Engineer: The target is an ATP-cone domain-containing protein: MTLVVKRKGRKEAFDEKKLYASIFAACQECGLENEKSEHISEKIVHELNAHLKDRHEVNSTEIFGFVIEKLARLNEAVAFMYETHRDLVRS

The starting antibody Fv is: VH: EVQLLESGGGLVQPGGSLRLSCAASGFTLNEYASAWVRQAPGKGLEWVSLLGKFRDRAYYADSVKGRFTISRDNSKNTLFLQMNRLRVEDTAVYFCVRQDIDGPFSIELWGRGTLVTVSS VL: DIQMTQSPSTLSASVGDRVTMTCRASQTNVRGVAWYQQKPGKAPKLLIYQGHNLNSGIPSRFSGSGSGTEFTLTISSLQPDDVATYYCQQFNPRITFGLGTKVEIK

Backbone model:
């Protein structure tokens, strides 16, 4: 189980459902269809899980940076939304 | 006391290059998203570029992509815009801005602007 | 990207008049609607954010309203200090501004 280290040192379990929801929200805010939004969200969560394999801890900023980088390769508008509208996409 | 101050504007020929600087004071630049917004003489406002705070990812308007590069030097608390292959339509006052990305998603802090004139 | 169409391009009114200007979005999925005032030679100043919230230090005669595709900025009683150009701005996915409404005193 990977722990996420927050900026102030707090640790919590990695919640892939929360991450999926945040990516999906960014896609929806950009007007993407549900099917494409699901595809992008599933792909990035899958790649992040592989990246975190065997990791005990990871900084939350590393997770956000990874997601932004992967989103930018798939859909730059969604990456921009995700980075610039965090309050709206946290839902 | 919280300010952004642009510099580096001037007259340049088409095809030339120019580097704009934006010094931030009263706050730490890397804790925010920073952007450039420009305004051609007698025209409206146009977003140019944004530098995100996570992994310093840069974003560009289509009109400048491939020609402009946004960057930041944290030791100098300064934002930069490197402008290459300049065109007459790049003539504008360039504003450095601090973009609020946590809410309310608006631009409260603007620099005074620096004029770039691209003319043969 | 969402386009913002401002109208009118120029608005002439008398001191004390109620004035309204409009910004229309090309799509219903508009975020971060903000209004800015700009006087010649100056940087824009934020008046209204997220459609209707008055920014700190802005006179209460300014108000924003609207939803969907149509948004308005209203000045309840025009003052000489309000002579300026006004821009709307949206933030979805990228930042775009309207072309501006210039407000003049008759």
């Amino acid at each position: 189980m990977t722990l996420v280290v927050k900026r102030k040192g707090r640790k919590e379990a990695f919640d892939e459902k929360k991450l999926y929801a945040s990516i999906f929200a960014a896609c929806q805010e950009c007007g993407l269809e549900n099917e494409k939004s699901e595809h992008i969200s599933e792909k990035i969560v899958h790649e992040l899980n592989a990246h975190l394999k065997d990791r005990h801890e990871v900084n939350s900023t590393e997770i956000f940076g990874f997601v932004i980088e992967k989103l930018a390769r798939l859909n730059e508008a969604v990456a921009f939304m995700y980075e610039t509208h965090r309050d709206l996409v946290r839902s | 006391e919280v300010q952004l101050l642009e510099s580096g504007g001037g007259l340049v020929q088409p095809g030339g290059s120019l580097r704009l600087s934006c010094a931030a004071s009263g706050f730490t630049l890397n804790e925010y998203a920073s952007a450039w917004v420009r305004q051609a003489p007698g025209k409206g406002l146009e977003w140019v570029s944004l530098l995100g705070k996570f992994r310093d990812r840069a974003y560009y308007a289509d009109s400048v992509k491939g020609r402009f590069t946004i960057s930041r030097d944290n030791s100098k608390n300064t934002l930069f815009l490197q402008m290459n292959r300049l065109r007459v339509e790049d003539t504008a006052v360039y504003f450095c801005v601090r973009q609020d990305i946590d809410g309310p998603f608006s631009i409260e802090l603007w620099g005074r602007g620096t004029l770039v004139t691209v003319s043969s | 990207d969402i386009q913002m169409t401002q109208s009118p391009s120029t608005l002439s009114a008398s001191v004390g008049d109620r004035v309204t200007m409009t910004c229309r979005a090309s799509q219903t999925n508009v975020r971060g609607v903000a209004w800015y005032q700009q006087k010649p030679g100056k940087a824009p100043k934020l008046l209204i954010y997220q459609g209707h919230n008055l920014n700190s230090g802005i006179p209460s005669r300014f108000s924003g309203s609207g939803s969907g595709t149509e948004f308005t900025l209203t000045i309840s009683s025009l003052q000489p200090d309000d002579v300026a150009t006004y821009y709307c701005q949206q933030f979805n996915p990228r930042i775009t501004f309207g072309l501006g409404t210039k407000v003049e005193i008759k």

How does it sit?

Analyst: It has no reliable placement on the target. All structures and binding changes here are computed, not measured. Numbering runs sequentially along each chain, and each mutant is compared with the template, the best design so far.

Engineer: Classify a mutant with valine in place of heavy Ile101, serine in place of heavy Asp102 and aspartate in place of light Asn29.

Analyst: Predicted to reduce affinity. These changes trim CDR-H3 and move a negative charge to CDR-L1, but neither design docks convincingly, so contacts cannot explain the drop.

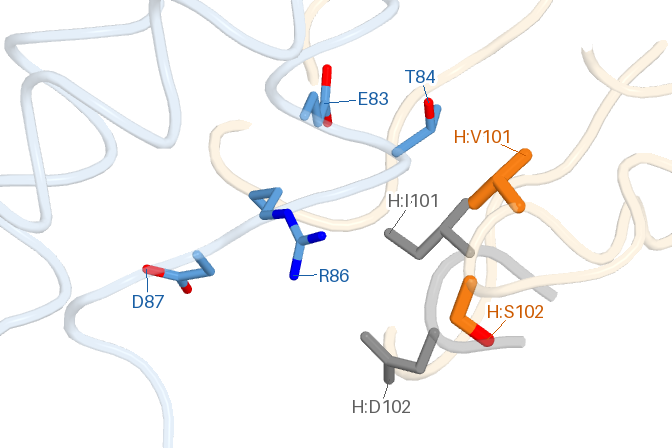
Heavy Val101 and Ser102 with target Glu83, Thr84, Arg86 and Asp87; old side chains are gray, new ones orange and target residues blue. These views use one predicted model apiece and draw its polar contacts as dashes; some don't hold up in repeat predictions, and the text doesn't count them.

Engineer: Does affinity improve with arginine in place of light Val30, asparagine in place of light Gly32 and phenylalanine in place of light Arg94?

Analyst: Yes, it is predicted to, and this becomes the template. A pose emerges, with Phe94 in CDR-L3 resting on target Glu76, Ala77 and Phe80. Arg30 and Asn32 only graze target Glu29, and Arg30 also Gln28. An aromatic ring plausibly suits that partly nonpolar helix face, though the three changes share the credit.

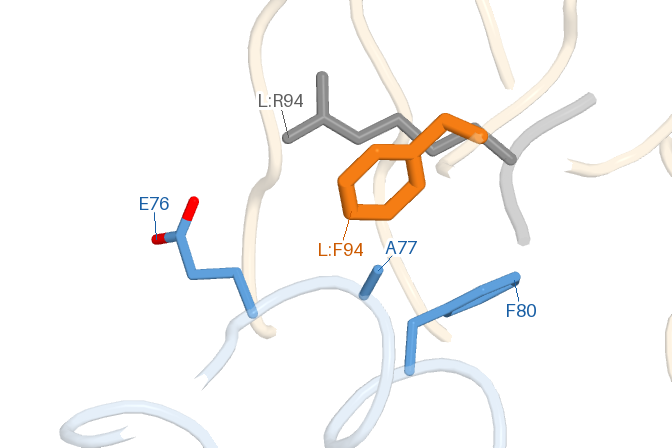
Phenylalanine in place of light Arg94, with target Glu76, Ala77 and Phe80.

Engineer: What happens with tyrosine in place of light Phe91 and isoleucine in place of light Pro93?

Analyst: Predicted binding improves, and both are kept. Phe91 lies against target Phe80 and Met81, whereas Tyr91 merely brushes Met81. Position 93 trades a faint touch on target Ala77 for packing on Cys30, a reasonable partner for isoleucine. The pose shifts too: heavy Trp47 and Leu50 reach target Phe80 and Thr84, while heavy Phe54 leaves Gly65 and Glu83. The gain may reflect this whole rearrangement.

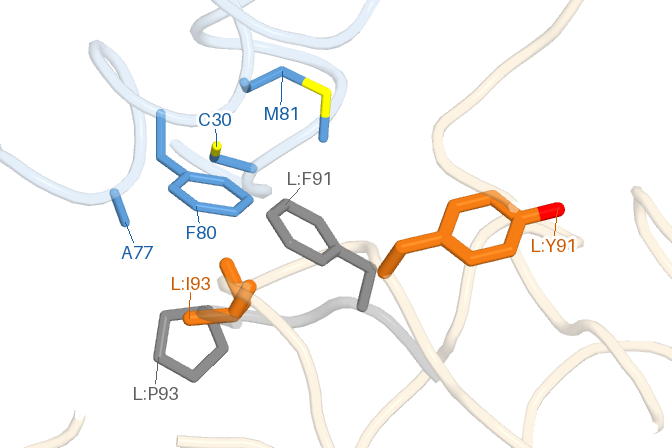
Light Tyr91 and Ile93 with target Cys30, Ala77, Phe80 and Met81.

Engineer: Is histidine in place of heavy Phe105, with valine in place of light Ile95, favourable or unfavourable?

Analyst: Strongly unfavourable in the model. Phe105 in CDR-H3 packs on target Thr84; histidine instead hydrogen-bonds to that residue's backbone and to Asp87, and meets His85. The shorter Val95 nearly loses target Phe80, and heavy Leu50 and Gln99 let go of Thr84. The new polar contacts apparently fail to repay these losses.

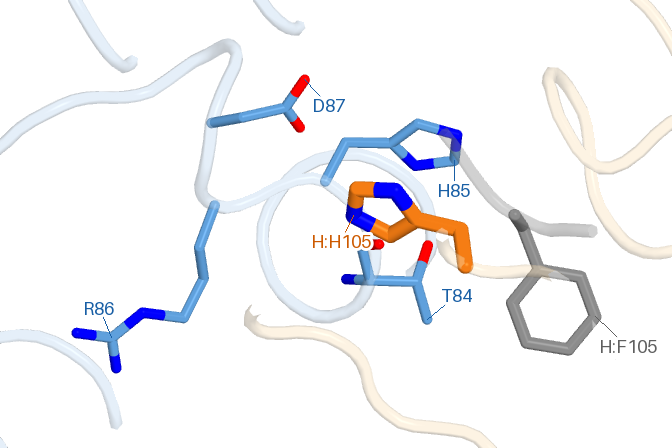
Histidine in place of heavy Phe105, with target Thr84, His85, Arg86 and Asp87.

Engineer: Take lysine in place of heavy Gly52, valine in place of light Asn29 and histidine in place of light Asn92. Weaker or stronger association?

Analyst: Stronger, by prediction, giving a new template. Gly52 in CDR-H2 hardly reaches target Glu83, but lysine lies along it and hydrogen-bonds to Thr84. Asn92 bonds to the backbone of target Glu29; histidine bonds to Glu29, packs on it and Met81, and adds a bond from its own backbone to His85. Light position 29 has no stable contact either way. The pose moves again, bringing heavy Phe54 back to target Gly65. The larger side chains at 52 and 92 probably help by combining packing with hydrogen bonding.

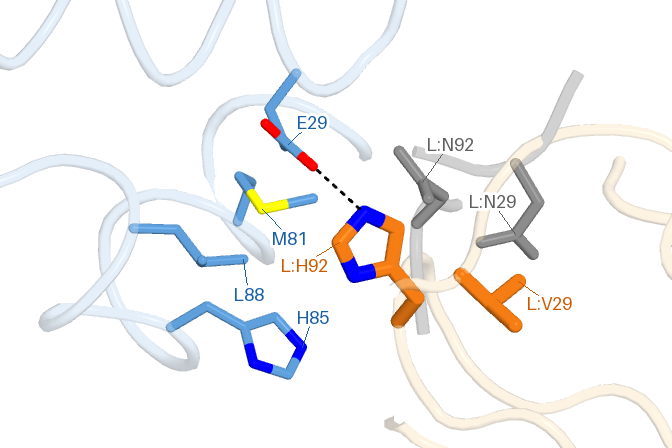
Light His92 and Val29 with target Glu29, Met81, His85 and Leu88.

Engineer: How would you class isoleucine in place of heavy Tyr59 plus arginine in place of light Tyr91?

Analyst: As affinity-reducing, on the predictions. Tyr59 in CDR-H2 packs on target Glu76 and Phe80 and hydrogen-bonds to Glu83 and the Phe80 backbone. Isoleucine, without ring or hydroxyl, keeps only Glu76. Arg91 preserves the backbone bond to target His85. Heavy Arg57 gains salt bridges to target Glu76 and Glu83 as heavy Lys65 loses its own to Glu76, which seems insufficient compensation.

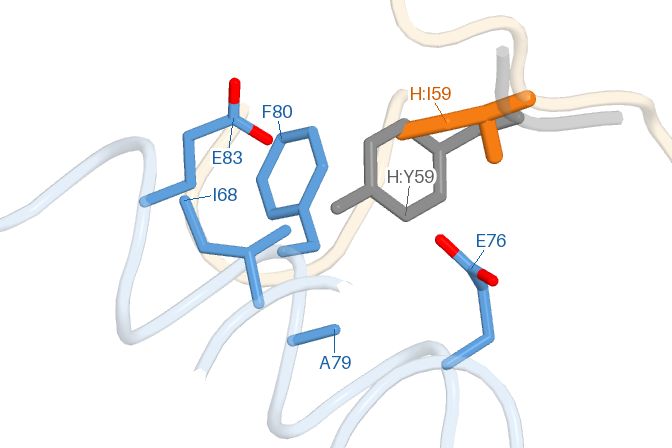
Isoleucine in place of heavy Tyr59, with target Ile68, Glu76, Ala79, Phe80 and Glu83.

Engineer: Do leucine in place of heavy Arg57, alanine in place of light Asn32 and lysine in place of light Tyr91 improve affinity?

Analyst: No, computed affinity drops sharply. Arg57 spans target Ile68 and Ala72, while leucine reaches only Ala72. Ala32 loses a slight touch on target Leu88, and Lys91 retains the backbone bond to His85. Removing a positive charge near an acidic helix may hurt, but no change is isolated.

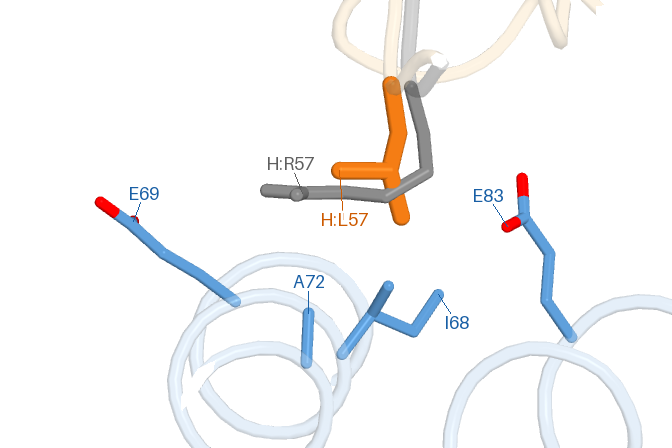
Leucine in place of heavy Arg57, with target Ile68, Glu69, Ala72 and Glu83.

Engineer: What becomes of binding with phenylalanine in place of heavy Arg55 and tyrosine in place of light Arg30?

Analyst: It is expected to deteriorate greatly. Phe55 adds target Thr61 to the existing Gly65 contact. Tyr30, however, exchanges a salt bridge with target Glu29 for a hydrogen bond and packing, and light His92 loses its hold on Glu29. That glutamate seems to prefer a charged partner here.

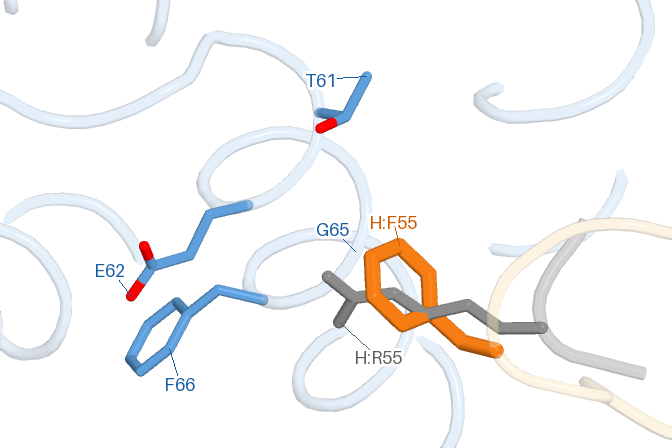
Phenylalanine in place of heavy Arg55, with target Thr61, Glu62, Gly65 and Phe66.

Engineer: Give a verdict on tyrosine in place of heavy Phe54, asparagine in place of light Tyr91 and leucine in place of light Phe94.

Analyst: Very unfavourable, as modelled. Phe54 covers target Thr61, Phe64, Gly65 and Ile68; tyrosine adds bonds to the Thr61 and Gly65 backbones but gives up Ile68. Leu94 keeps target Phe80 and loses Glu76 and Ala77. Asn91 holds the same backbone bond. Reduced packing at two sites is a likely cause.

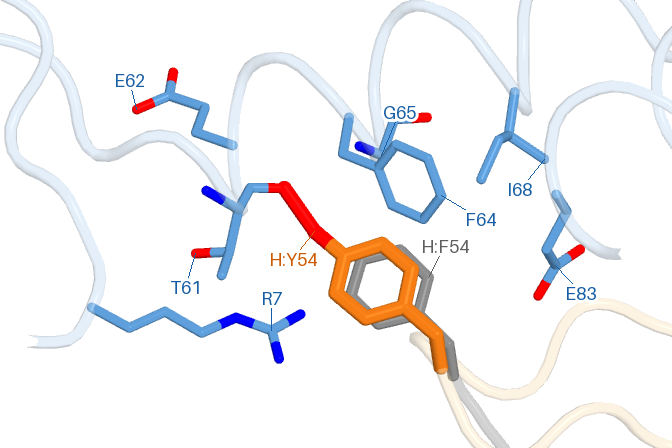
Tyrosine in place of heavy Phe54, with target residues including Thr61, Phe64, Gly65 and Ile68.

Engineer: Do alanine in place of light Gln27, proline in place of light Tyr91 and methionine in place of light Phe94 weaken or strengthen the association?

Analyst: They weaken it severely in the prediction, and no dependable pose remains. Gln27 has no regular contact to lose. Proline lacks a backbone NH and could disrupt the bond to target His85, while methionine lacks the flat face that Phe94 lays on the helix.

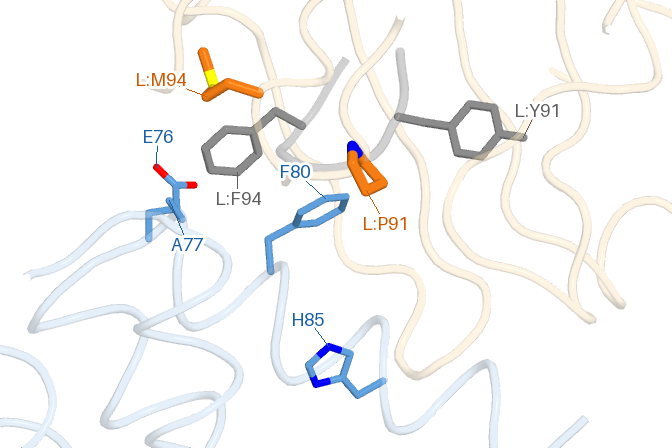
Light Met94 and Pro91 with target Glu76, Ala77, Phe80 and His85.

Engineer: Classify asparagine in place of heavy Gln99 together with aspartate in place of light Tyr91.

Analyst: Predicted to enhance affinity, so the template takes both. Position 99 makes no lasting contact before or after, and Asp91 keeps the backbone bond to target His85. Light Asn32 now packs on His85, and light His92 trades its His85 bond for one to the target Glu29 backbone. Some heavy-chain packing on target Glu76 and Phe80 goes. A short acid may suit the neighbouring histidine, but the contacts give no clear explanation.

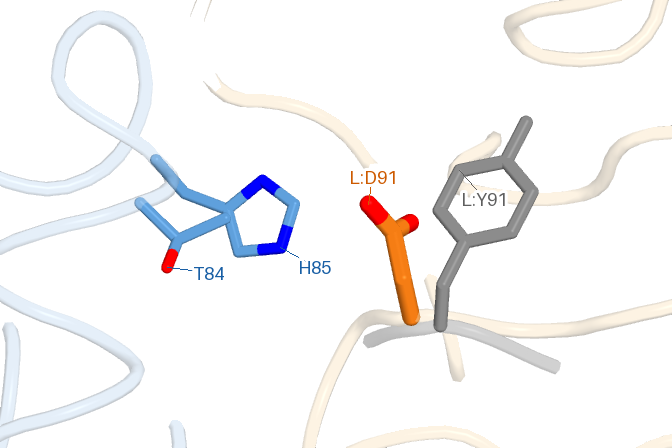
Aspartate in place of light Tyr91, with target Thr84 and His85.

Engineer: Is affinity better with arginine in place of heavy Phe54, glycine in place of light Arg30 and glutamate in place of light Asp91?

Analyst: No, predicted affinity falls steeply. Arg54 abandons the patch that phenylalanine covers, and Gly30 loses both the salt bridge to target Glu29 and packing on Leu88. Glu91 keeps the backbone bond. Two anchors vanishing together probably explains the scale.

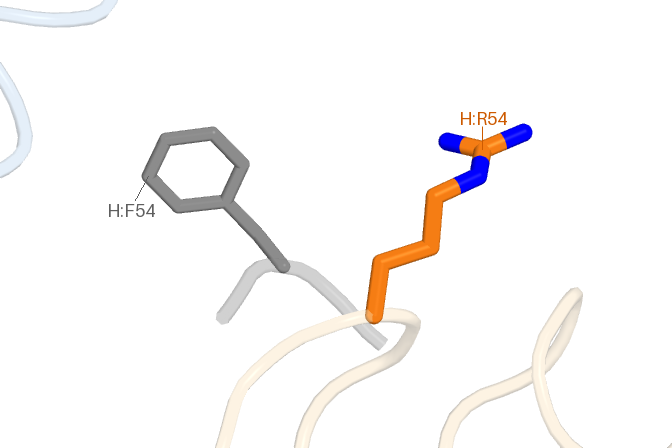
Arginine in place of heavy Phe54, with the old binder laid onto the new pose and no target residue close enough to draw.

Engineer: What follows from glutamine in place of heavy Phe54, phenylalanine in place of heavy Tyr59 and aspartate in place of heavy Gly103?

Analyst: Modelled binding gets much worse. Gln54 also loses the patch around target Phe64. Phe59 still packs on target Phe80 but, lacking the hydroxyl, forfeits bonds to Glu83 and the Ala79 and Phe80 backbones. Asp103 sits more closely on target Thr84 than glycine does, seemingly a poor exchange.

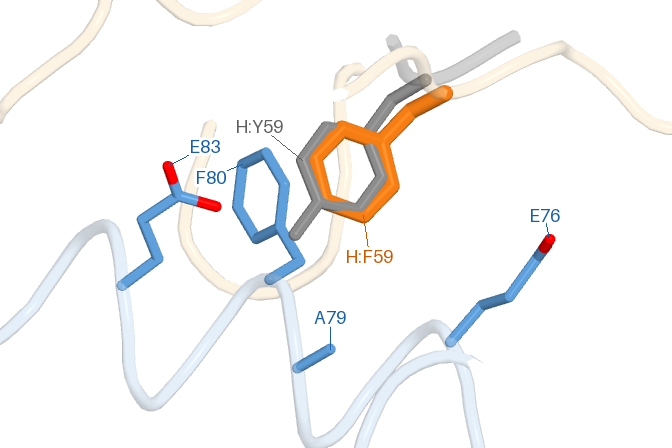
Phenylalanine in place of heavy Tyr59, with target Glu76, Ala79, Phe80 and Glu83.

Engineer: State whether valine in place of heavy Leu50 with arginine in place of light His92 is favourable.

Analyst: It is computed to be highly unfavourable. Position 50 only skims target Phe80 either way. Arg92 forms a salt bridge with target Glu29 and keeps Met81, but loses histidine's packing on Glu29 and the bond to its backbone. Light Arg30 also slips off target Leu88. Fit may matter more than extra charge here.

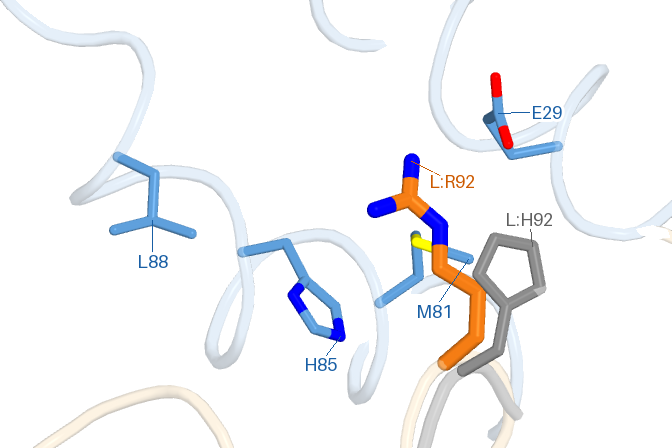
Arginine in place of light His92, with target Glu29, Met81, His85 and Leu88.

Engineer: Which way does the association move with methionine in place of heavy Arg57, glycine in place of light Arg30 and tyrosine in place of light Asn32?

Analyst: It is predicted to weaken a great deal. Tyr32 extends asparagine's packing on target His85 to Leu88 and bonds to Asp87. But Gly30 again removes the Glu29 salt bridge, and Met57 touches target Ala72 instead of Ile68. Heavy Lys52 loses its bond to target Thr84, and heavy Phe54 part of its patch. These losses could mask any benefit from tyrosine.

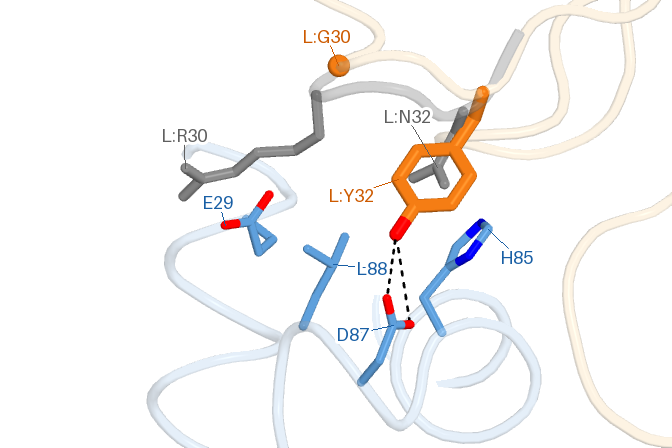
Light Tyr32 and Gly30 with target Glu29, His85, Asp87 and Leu88.

Engineer: How do you class methionine in place of heavy Arg55 with glutamate in place of light Asp91?

Analyst: Expected to reduce affinity. Both keep their contacts, with target Gly65 and His85 respectively, though light His92 swaps its bond to the target Glu29 backbone for one to His85. Lost charge near target Glu62 and Glu69, or the longer acid at 91, might be responsible; the contacts don't settle it.

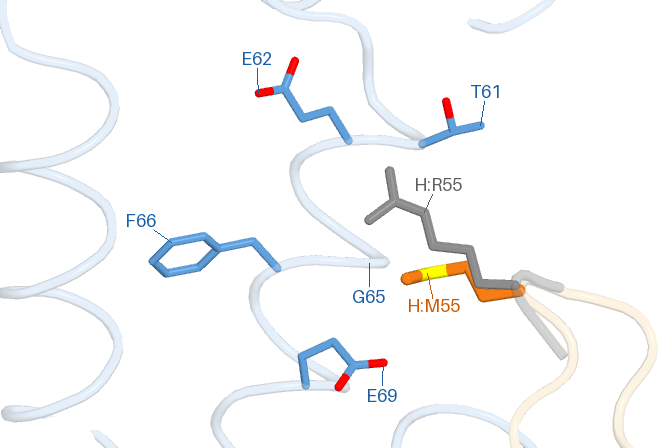
Methionine in place of heavy Arg55, with target Thr61, Glu62, Gly65, Phe66 and Glu69.

Engineer: Which design is best overall, and what does this target want?

Analyst: The template carrying heavy Lys52 and Asn99 and light Val29, Arg30, Asn32, Asp91, His92, Ile93 and Phe94. It has a confident modelled interface and is predicted to bind far better than the start.

Its sequence is: VH: EVQLLESGGGLVQPGGSLRLSCAASGFTLNEYASAWVRQAPGKGLEWVSLLKKFRDRAYYADSVKGRFTISRDNSKNTLFLQMNRLRVEDTAVYFCVRNDIDGPFSIELWGRGTLVTVSS VL: DIQMTQSPSTLSASVGDRVTMTCRASQTVRRNVAWYQQKPGKAPKLLIYQGHNLNSGIPSRFSGSGSGTEFTLTISSLQPDDVATYYCQQDHIFITFGLGTKVEIK

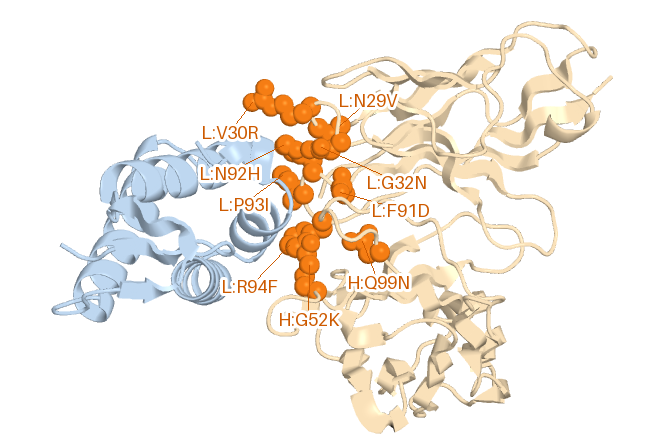
The whole final complex, target pale blue and binder pale orange, with side chains that differ from the start as orange spheres.

Analyst: The predictions favour a grip on a largely helical surface through CDR-H2, CDR-L1 and CDR-L3. They favour phenylalanine at heavy 54 for target Phe64 and Ile68, and at light 94 for target Ala77 and Phe80. Heavy 59 suits tyrosine, offering both ring and hydroxyl. Light Ile93 covers target Cys30, while light Asn32 and the backbone of light Asp91 meet target His85.

The acidic surroundings suit long basic side chains: heavy Lys52 along target Glu83, heavy Lys65 paired with target Glu76, and arginines at heavy 55 and 57. Target Glu29 is best served by light Arg30 and His92 together.

Since every mutant combines changes, individual preferences remain inferences. Still, the predictions argue against polar replacements at heavy 54, removing those arginines, dropping the ring at light 94, proline at light 91, and sacrificing established packing for an extra hydrogen bond or salt bridge.